# Reshaping a nanobody against a Vibrio DUF3293 domain-containing protein

Target sequence: MAIDSDLWQAYCDPYFRFERQLMCSQFAIITAWNPKSIWLSKSDNDRNNQHLAQEVSHTCWCGVQVGNKDFTWFEESFAVQISQHEALELGRKYQQNAIYYVEGERLFLLSCLEEQSKVALGNWRSRCR

Starting nanobody, numbered sequentially: QVQLQESGGGLVQPGGSLRLSCSASGSVDGINIMGWYRQALGKQRELVANISYSGSAKYIDSVKGRFTISRDNAKNMVYLQMNSLKPEDTAVYFCNAQRRLKFQPEETKEYWGQGTQVTVSS

The predicted pose of the binder on its target:
């Protein structure tokens, strides 16, 4: 099953606010907020993120907000030094439609669904605020 | 895309009951609101009831106390239990779904079924 095209298009224009700079050239950006793209309360979303944080606690990670250009909407997320395969497994576990992955300067949007769509979004630093 | 399929319409006598079902298939993630609208011959389509993902329901005044909307999120189903039916409830009933988009907090997308006929006649 593929991600809805309107949702996919929205995911293609992310902006980031990092807590701190990661020192690695490859990392995933994953959240446990808003599973299945259903908007939950902040307390439910934060509880979901506490579980994800525990699962990645053994890694190099930092917080990152992923949102629209003016951050009128955003999700609290984690930038995590893990493989793309591990990141997709976590995204699926937390019922996310998609995750982001950084390889060097390049940003990718990856579907967690069976169609496994992948699209390059260009330079990730140009989307940082 | 979301496909909506209604069922459960039919002919019933005044005072009778019917239960409408609507199944959603396709890319259903992000469907925050589901509901029922109806359109009687020669009239505009009107809301009957809708229900949020969390189960919060709203009804138009003319059906309050007689109709109950419910939703099964695991099965992507929405139901309309119609009791104490009146001739004025005769209409084509349409399932509706509204998708809320991430990144675009003011944007919603709507999807419609093909409709199911409900006829209340003595």
């Amino acid at each position: 099953m593929a991600i809805d095209s309107d949702l996919w298009q929205a995911y293609c224009d992310p902006y980031f606010r990092f807590e701190r700079q990661l020192m690695c050239s490859q990392f995933a950006i994953i959240t446990a907020w808003n599973p299945k793209s259903i908007w939950l309360s902040k307390s439910d979303n934060d509880r979901n993120n506490q579980h994800l944080a525990q699962e990645v606690s053994h890694t190099c990670w930092c917080g990152v907000q992923v949102g629209n250009k003016d951050f009128t909407w955003f999700e609290e997320s984690f930038a995590v030094q893990i493989s793309q395969h591990e990141a997709l497994e976590l995204g699926r576990k937390y019922q996310q439609n998609a995750i982001y992955y950084v390889e060097g300067e390049r940003l990718f949007l990856l579907s967690c669904l069976e169609e496994q769509s992948k699209v390059a979004l260009g330079n990730w630093r140009s989307r940082c605020r | 895309q979301v496909q909506l399929q209604e069922s459960g319409g039919g002919l019933v006598q005044p005072g009778g009951s019917l239960r409408l079902s609507c199944s959603a298939s396709g890319s259903v993630d992000g469907i925050n609101i589901m509901g029922w609208y109806r359109q009687a011959l020669g009239k505009q389509r009107e809301l009957v009831a809708n229900i949020s993902y969390s189960g919060s329901a709203k009804y138009i005044d003319s059906v309050k106390g007689r109709f109950t909307i419910s939703r099964d999120n695991a099965k992507n189903m929405v139901y309309l239990q119609m009791n104490s039916l009146k001739p004025e409830d005769t209409a084509v009933y349409f399932c509706n779904a509204q998708r809320r988009l991430k990144f675009q907090p003011e944007e919603t997308k709507e999807y419609w079924g093909q409709g199911t006929q409900v006829t209340v006649s003595s």

All structures and changes in binding described here were predicted by computer, and none was measured experimentally.

## Mutant 1: p.Pro105Phe

In the nanobody's CDR3 loop, Pro105 rested against target Trp73. With phenylalanine there, the mutant was predicted to bind more weakly than the starting design, which remained the template. The complex could not be modelled reliably, but proline's rigid ring may have helped shape the loop.

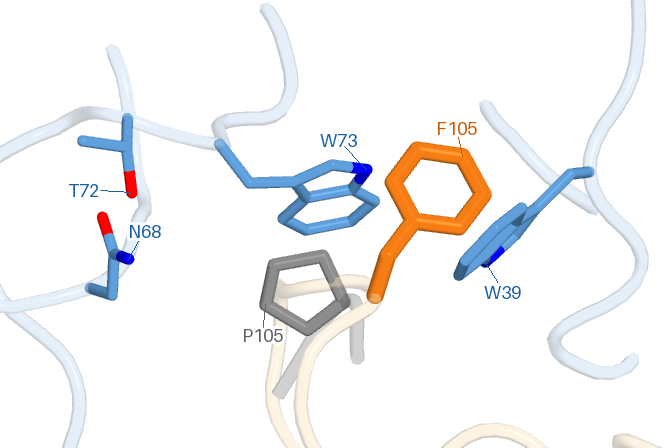
The p.Pro105Phe site, with the old side chain gray, the new one orange, and target residues including Trp39 and Trp73 blue. Each close-up shows one of several predicted models, with close polar atoms joined by dashes; the discussion ignores those that don't recur across predictions.

## Mutant 2: p.Gly30Leu

Leucine replaced CDR1 Gly30, whose backbone hydrogen-bonded to that of target Lys36. This mutant was predicted to bind far more weakly, and its placement was uncertain. Such closely paired backbones probably left little room for a side chain.

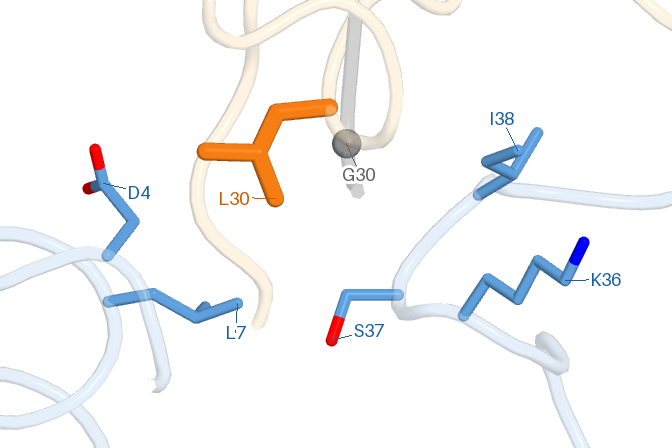
The p.Gly30Leu replacement beside target Lys36, Ser37 and Ile38.

## Mutant 3: p.Gly30Ser

The same glycine, backbone partner of target Lys36, next became the small, polar serine. Predicted binding was far weaker, with no dependable pose. Since even serine was disfavored, the site probably required glycine's minimal size or unusual backbone angles.

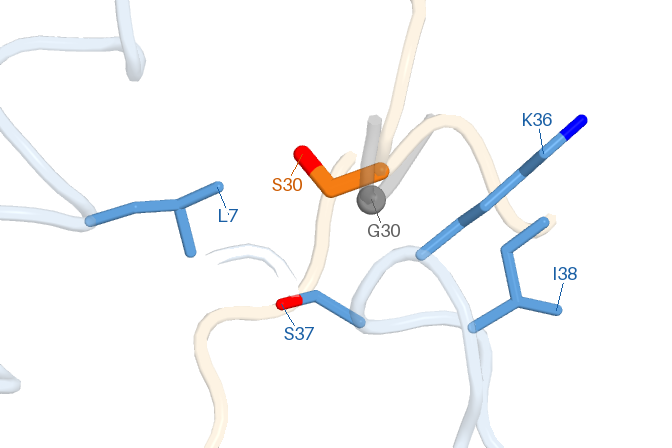
Target Lys36, Ser37 and Ile38 around p.Gly30Ser.

## Mutant 4: p.Asp29Glu

CDR1 Asp29, which touched target Lys36 and Asn97, was lengthened to glutamate. The nanobody was predicted to bind more weakly and could not be placed with confidence. Charge was unchanged, suggesting that side-chain reach mattered.

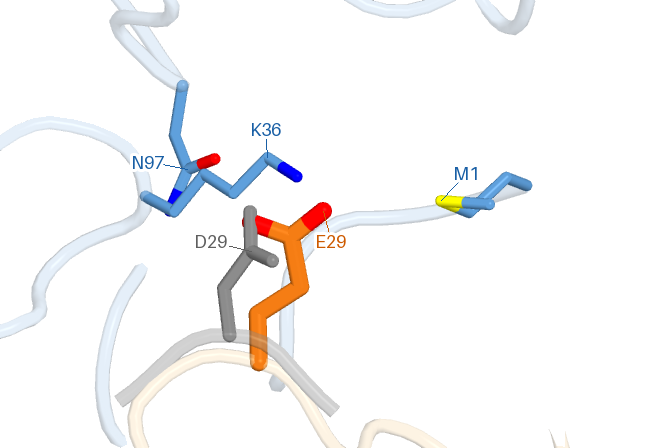
The p.Asp29Glu replacement near target Lys36 and Asn97.

## Mutant 5: p.Gln104Lys

Lysine replaced CDR3 Gln104, which had no consistent target contact. The mutant was predicted to bind more tightly and became the template. Lys104 lay against target Ala10, and its long hydrocarbon stem may have suited that small, nonpolar side chain.

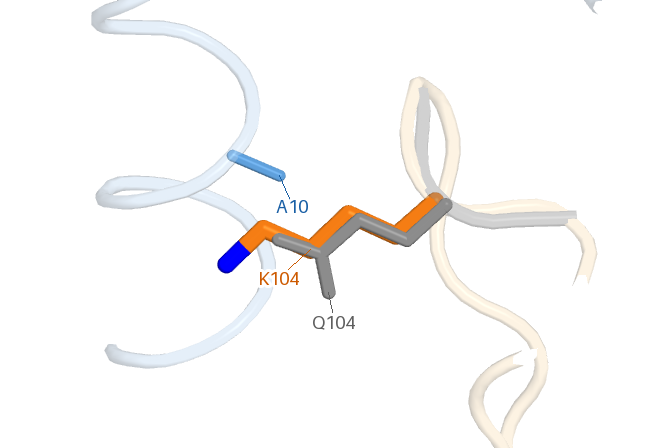
Target Ala10 alongside p.Gln104Lys.

## Mutant 6: p.Phe103Ile

CDR3 Phe103 touched target Ala10, Tyr11, Pro14, Val66, Gly67, Asn68 and Trp73, and its backbone hydrogen-bonded to Asn68. Replacing it with isoleucine gave a new template, predicted to bind more tightly.

Ile103 kept contact with target Tyr11, Pro14, Asn68 and Trp73 and added Asp13, but lacked the hydrogen bond. In CDR1, Asn32 gained hydrogen bonds to the backbone of target Ser37 and Trp39 and contact with Ile38, while nanobody Ser27 lost its bond to the backbone of target Ala2. A more compact hydrophobic residue may have let both loops settle differently.

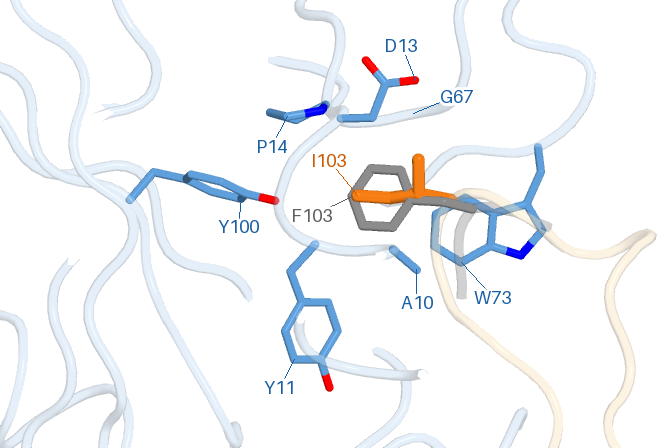
The p.Phe103Ile replacement among target Tyr11, Asp13, Pro14 and Trp73.

## Mutant 7: p.Ser27Asp and p.Asp29Phe

Two CDR1 residues changed together: Ser27, which touched target Asp4, and Asp29, which touched target Lys36 and Asn97 and hydrogen-bonded to the latter. The double mutant was predicted to bind far more weakly, and no reliable pose emerged. Repulsion from target Asp4 or loss of the polar contact could have contributed, but their effects could not be separated.

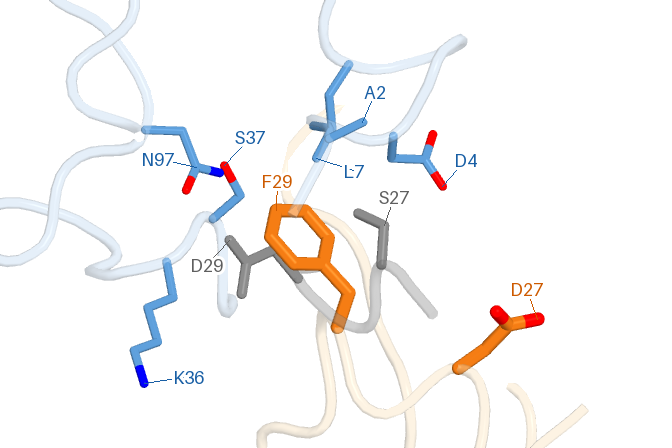
Target Asp4, Lys36 and Asn97 around p.Ser27Asp and p.Asp29Phe.

## Mutant 8: p.Arg100Phe and p.Glu106Asp

In CDR3, phenylalanine replaced Arg100, which leaned on target Trp39, and aspartate replaced Glu106, which had no lasting target contact. Predicted to bind more tightly, this mutant became the template.

Phe100 still met target Trp39, which nanobody Lys102 now touched and Pro105 no longer did. Asp106 found no steady partner. Pairing two aromatic rings was a plausible benefit, although neither replacement was tested alone.

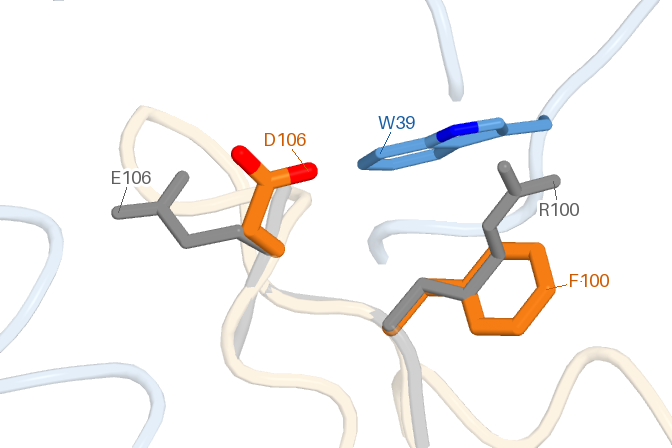
The p.Arg100Phe and p.Glu106Asp replacements with target Trp39.

## Mutant 9: p.Pro105Tyr

Tyrosine took the place of CDR3 Pro105, still seated against target Trp73. Binding was predicted to be far weaker. Tyr105 reached both target Trp39 and Trp73, but nanobody Lys102 lost its hydrogen bonds to the backbone of target Trp33 and Asn34, and its packing against Asn34. Removing proline probably disturbed the loop that positioned this lysine.

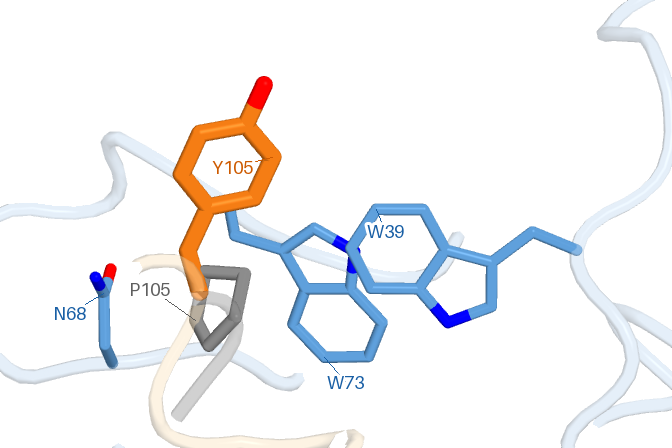
Target Trp39, Asn68 and Trp73 around p.Pro105Tyr.

## Mutant 10: p.Arg99Asn and p.Tyr111Arg

CDR3 Arg99 formed a salt bridge with target Asp4 and touched Leu7, whereas nanobody Tyr111 only grazed target Asp4 and Asp6. With both replaced, the nanobody was predicted to bind far more weakly, and its position was unresolved. Neutral asparagine could not preserve the salt bridge, a likely cost, though the new arginine may also have interfered.

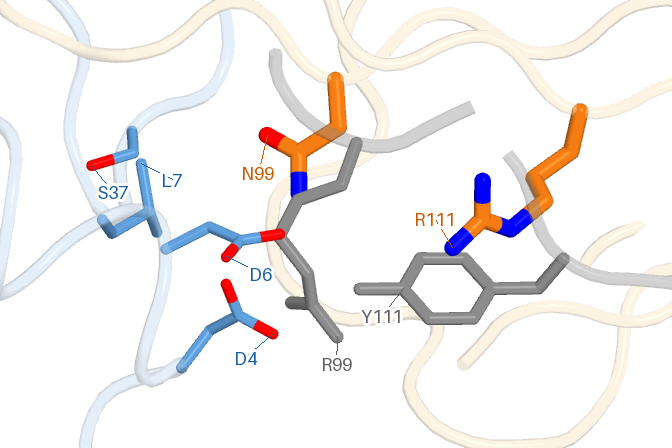
The p.Arg99Asn and p.Tyr111Arg replacements near target Asp4, Asp6 and Leu7.

## Mutant 11: p.Ile103Thr

Threonine replaced CDR3 Ile103, which nestled among target Tyr11, Asp13, Pro14, Asn68 and Trp73. The prediction was for much weaker binding. Thr103 touched only target Trp39 and Trp73, and nanobody Lys102 lost contact with target Tyr11 and its bonds to Trp33 and Asn34. Threonine was probably too small and polar to anchor the loop in this largely hydrophobic patch.

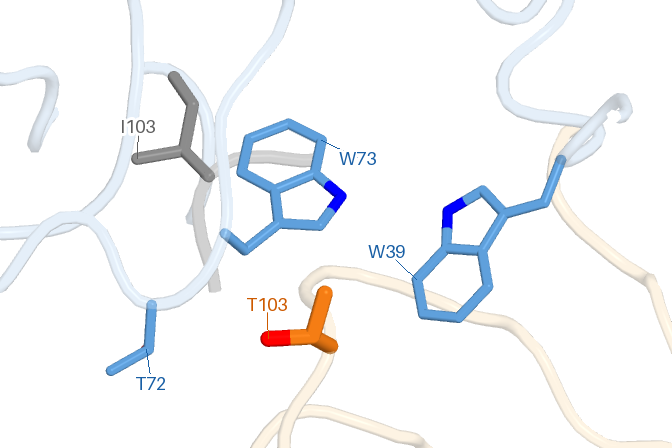
The p.Ile103Thr site with target Trp39, Thr72 and Trp73, the template overlaid on the new pose.

## Mutant 12: p.Tyr53Ile

CDR2 Tyr53, lying against target Ile38, became isoleucine. This mutant was predicted to bind far more weakly, although that contact persisted. Target Asp13 gained a salt bridge with nanobody Lys104 and lost contact with Ile103. These shifts did not readily explain the drop; perhaps tyrosine's broad ring fitted better.

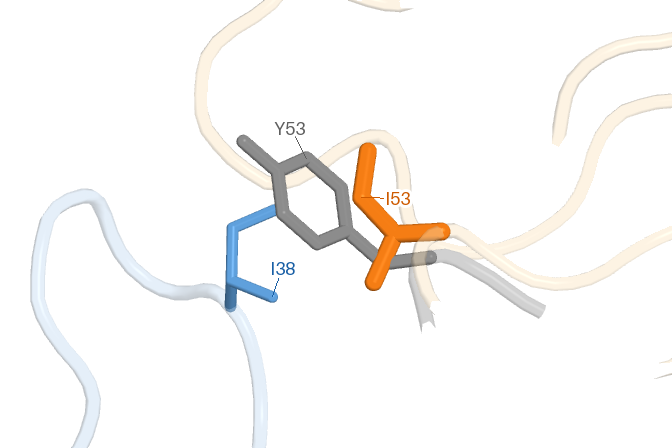
Target Ile38 beside p.Tyr53Ile.

## Mutant 13: p.Pro105Glu and p.Tyr111Phe

These CDR3 replacements removed Pro105, a partner of target Trp73, and Tyr111, which skimmed target Asp4 and Asp6. Together they greatly weakened predicted binding. Neither new residue held a steady contact. Nanobody Lys109 gained a salt bridge with target Asp6, but nanobody Gln1 and Lys102 lost hydrogen bonds to target Asp4 and Trp33, respectively, and nanobody Asp29 left target Lys36. Losing proline's rigidity was again a plausible cause, though not isolated here.

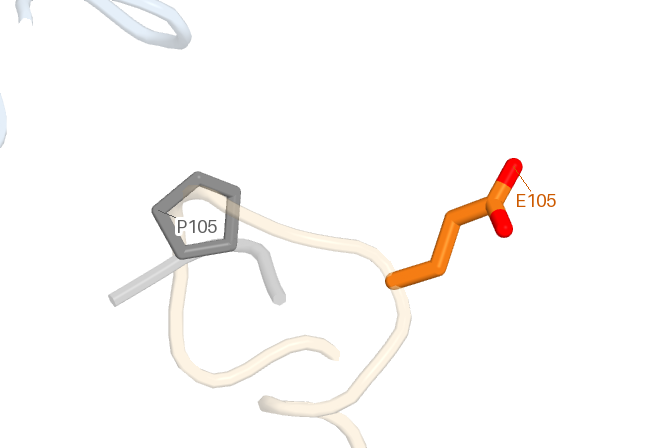
The p.Pro105Glu site, with the template superimposed on the new pose.

## Mutant 14: p.Tyr53Thr and p.Lys104Ser

Small polar residues replaced CDR2 Tyr53 and CDR3 Lys104, which touched target Ile38 and Ala10, respectively. The result was predicted to bind far more weakly. Thr53 kept its contact, while Ser104 merely brushed target Trp39. Nanobody Lys109 formed a salt bridge with target Asp6, but nanobody Lys102 lost its hold on target Trp33 and Asn34. Either shortened side chain might have unsettled the interface.

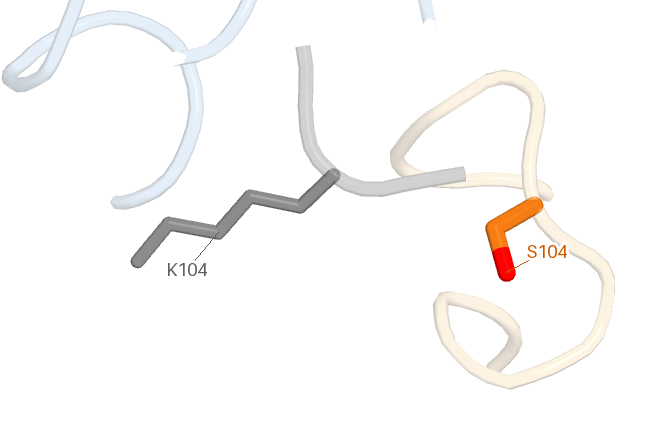
The p.Lys104Ser site, with the template laid over the new pose.

## Mutant 15: p.Ser27Lys

CDR1 Ser27, next to target Asp4, became a positively charged lysine. Despite the opposite charges, the mutant was predicted to bind far more weakly. No trustworthy pose was available to explain this, though lysine may have been too long for the site.

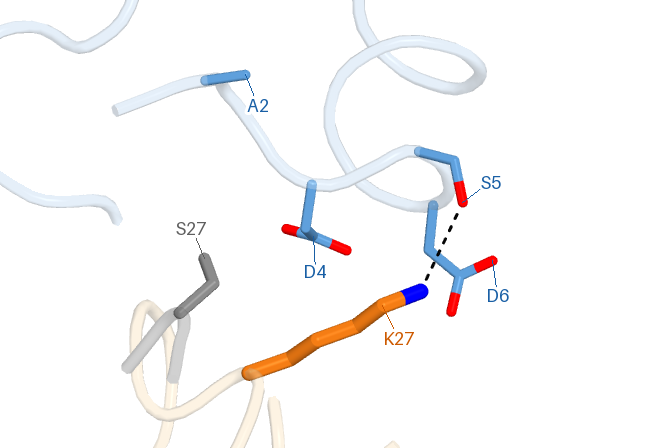
The p.Ser27Lys replacement near target Ala2, Asp4 and Asp6.

## Mutant 16: p.Ser27Glu

Negatively charged glutamate then replaced the same serine beside target Asp4. The nanobody was predicted to bind more weakly. Glu27 kept the contact but brought like charges together. Taken with the lysine result, this suggested a preference for a small, neutral residue.

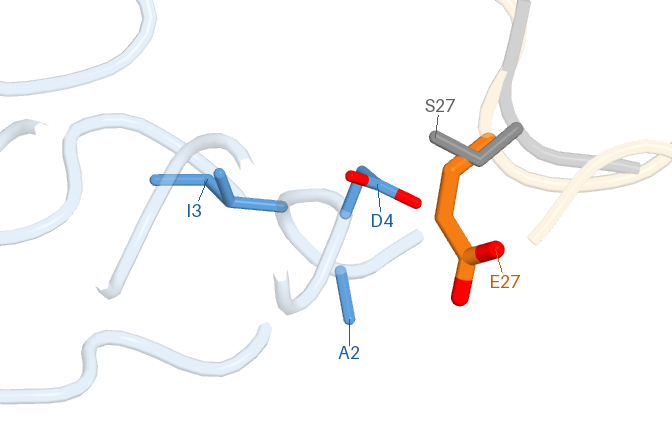
Target Ala2, Ile3 and Asp4 around p.Ser27Glu.

## Mutant 17: p.Asp29Thr and p.Asn32Phe

In CDR1, Asp29 touched target Lys36 and Asn97, while Asn32 touched target Ile38 and hydrogen-bonded to the backbone on either side of it. Replacing both gave a mutant predicted to bind far more weakly, with no clear placement. Phenylalanine's side chain could not make those bonds, a possible cause, although threonine may also have contributed.

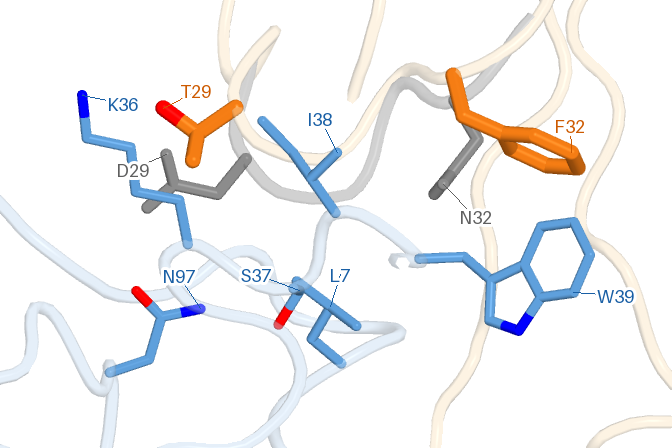
The p.Asp29Thr and p.Asn32Phe replacements near target Lys36, Ser37, Ile38, Trp39 and Asn97.

## What the predictions favored

The best design was mutant 8, carrying p.Arg100Phe, p.Phe103Ile, p.Gln104Lys and p.Glu106Asp. It had a confidently modelled interface and was predicted to bind far more tightly than the starting nanobody.

Final sequence: QVQLQESGGGLVQPGGSLRLSCSASGSVDGINIMGWYRQALGKQRELVANISYSGSAKYIDSVKGRFTISRDNAKNMVYLQMNSLKPEDTAVYFCNAQRFLKIKPDETKEYWGQGTQVTVSS

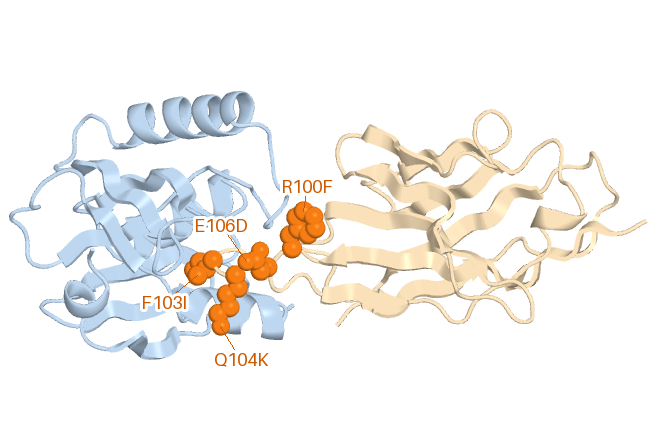
The final complex, with the target pale blue, the nanobody pale orange, and side chains differing from the start as orange spheres.

The predictions favored a CDR3 built around Lys102, which formed a salt bridge with target Glu75 and hydrogen bonds to Gln96 and the backbone of Trp33 and Asn34. Around it, the preferred loop had a compact hydrophobic residue at 103, lysine at 104 and proline at 105. Arginine at 99, facing target Asp4, and an aromatic ring at 100, facing target Trp39, also appeared suitable, though both were varied only in double mutants.

Elsewhere on the nanobody, the predictions favored small, neutral Ser27, short, acidic Asp29, Gly30 against the target backbone and aromatic Tyr53, with Asn32 supplying hydrogen bonds. They argued against a side chain at 30, a long charged residue at 27, a small polar one at 103, or losing the rings at 53 and 105. New contacts did not rescue predicted binding in mutants that lost Lys102's bonds to the target backbone.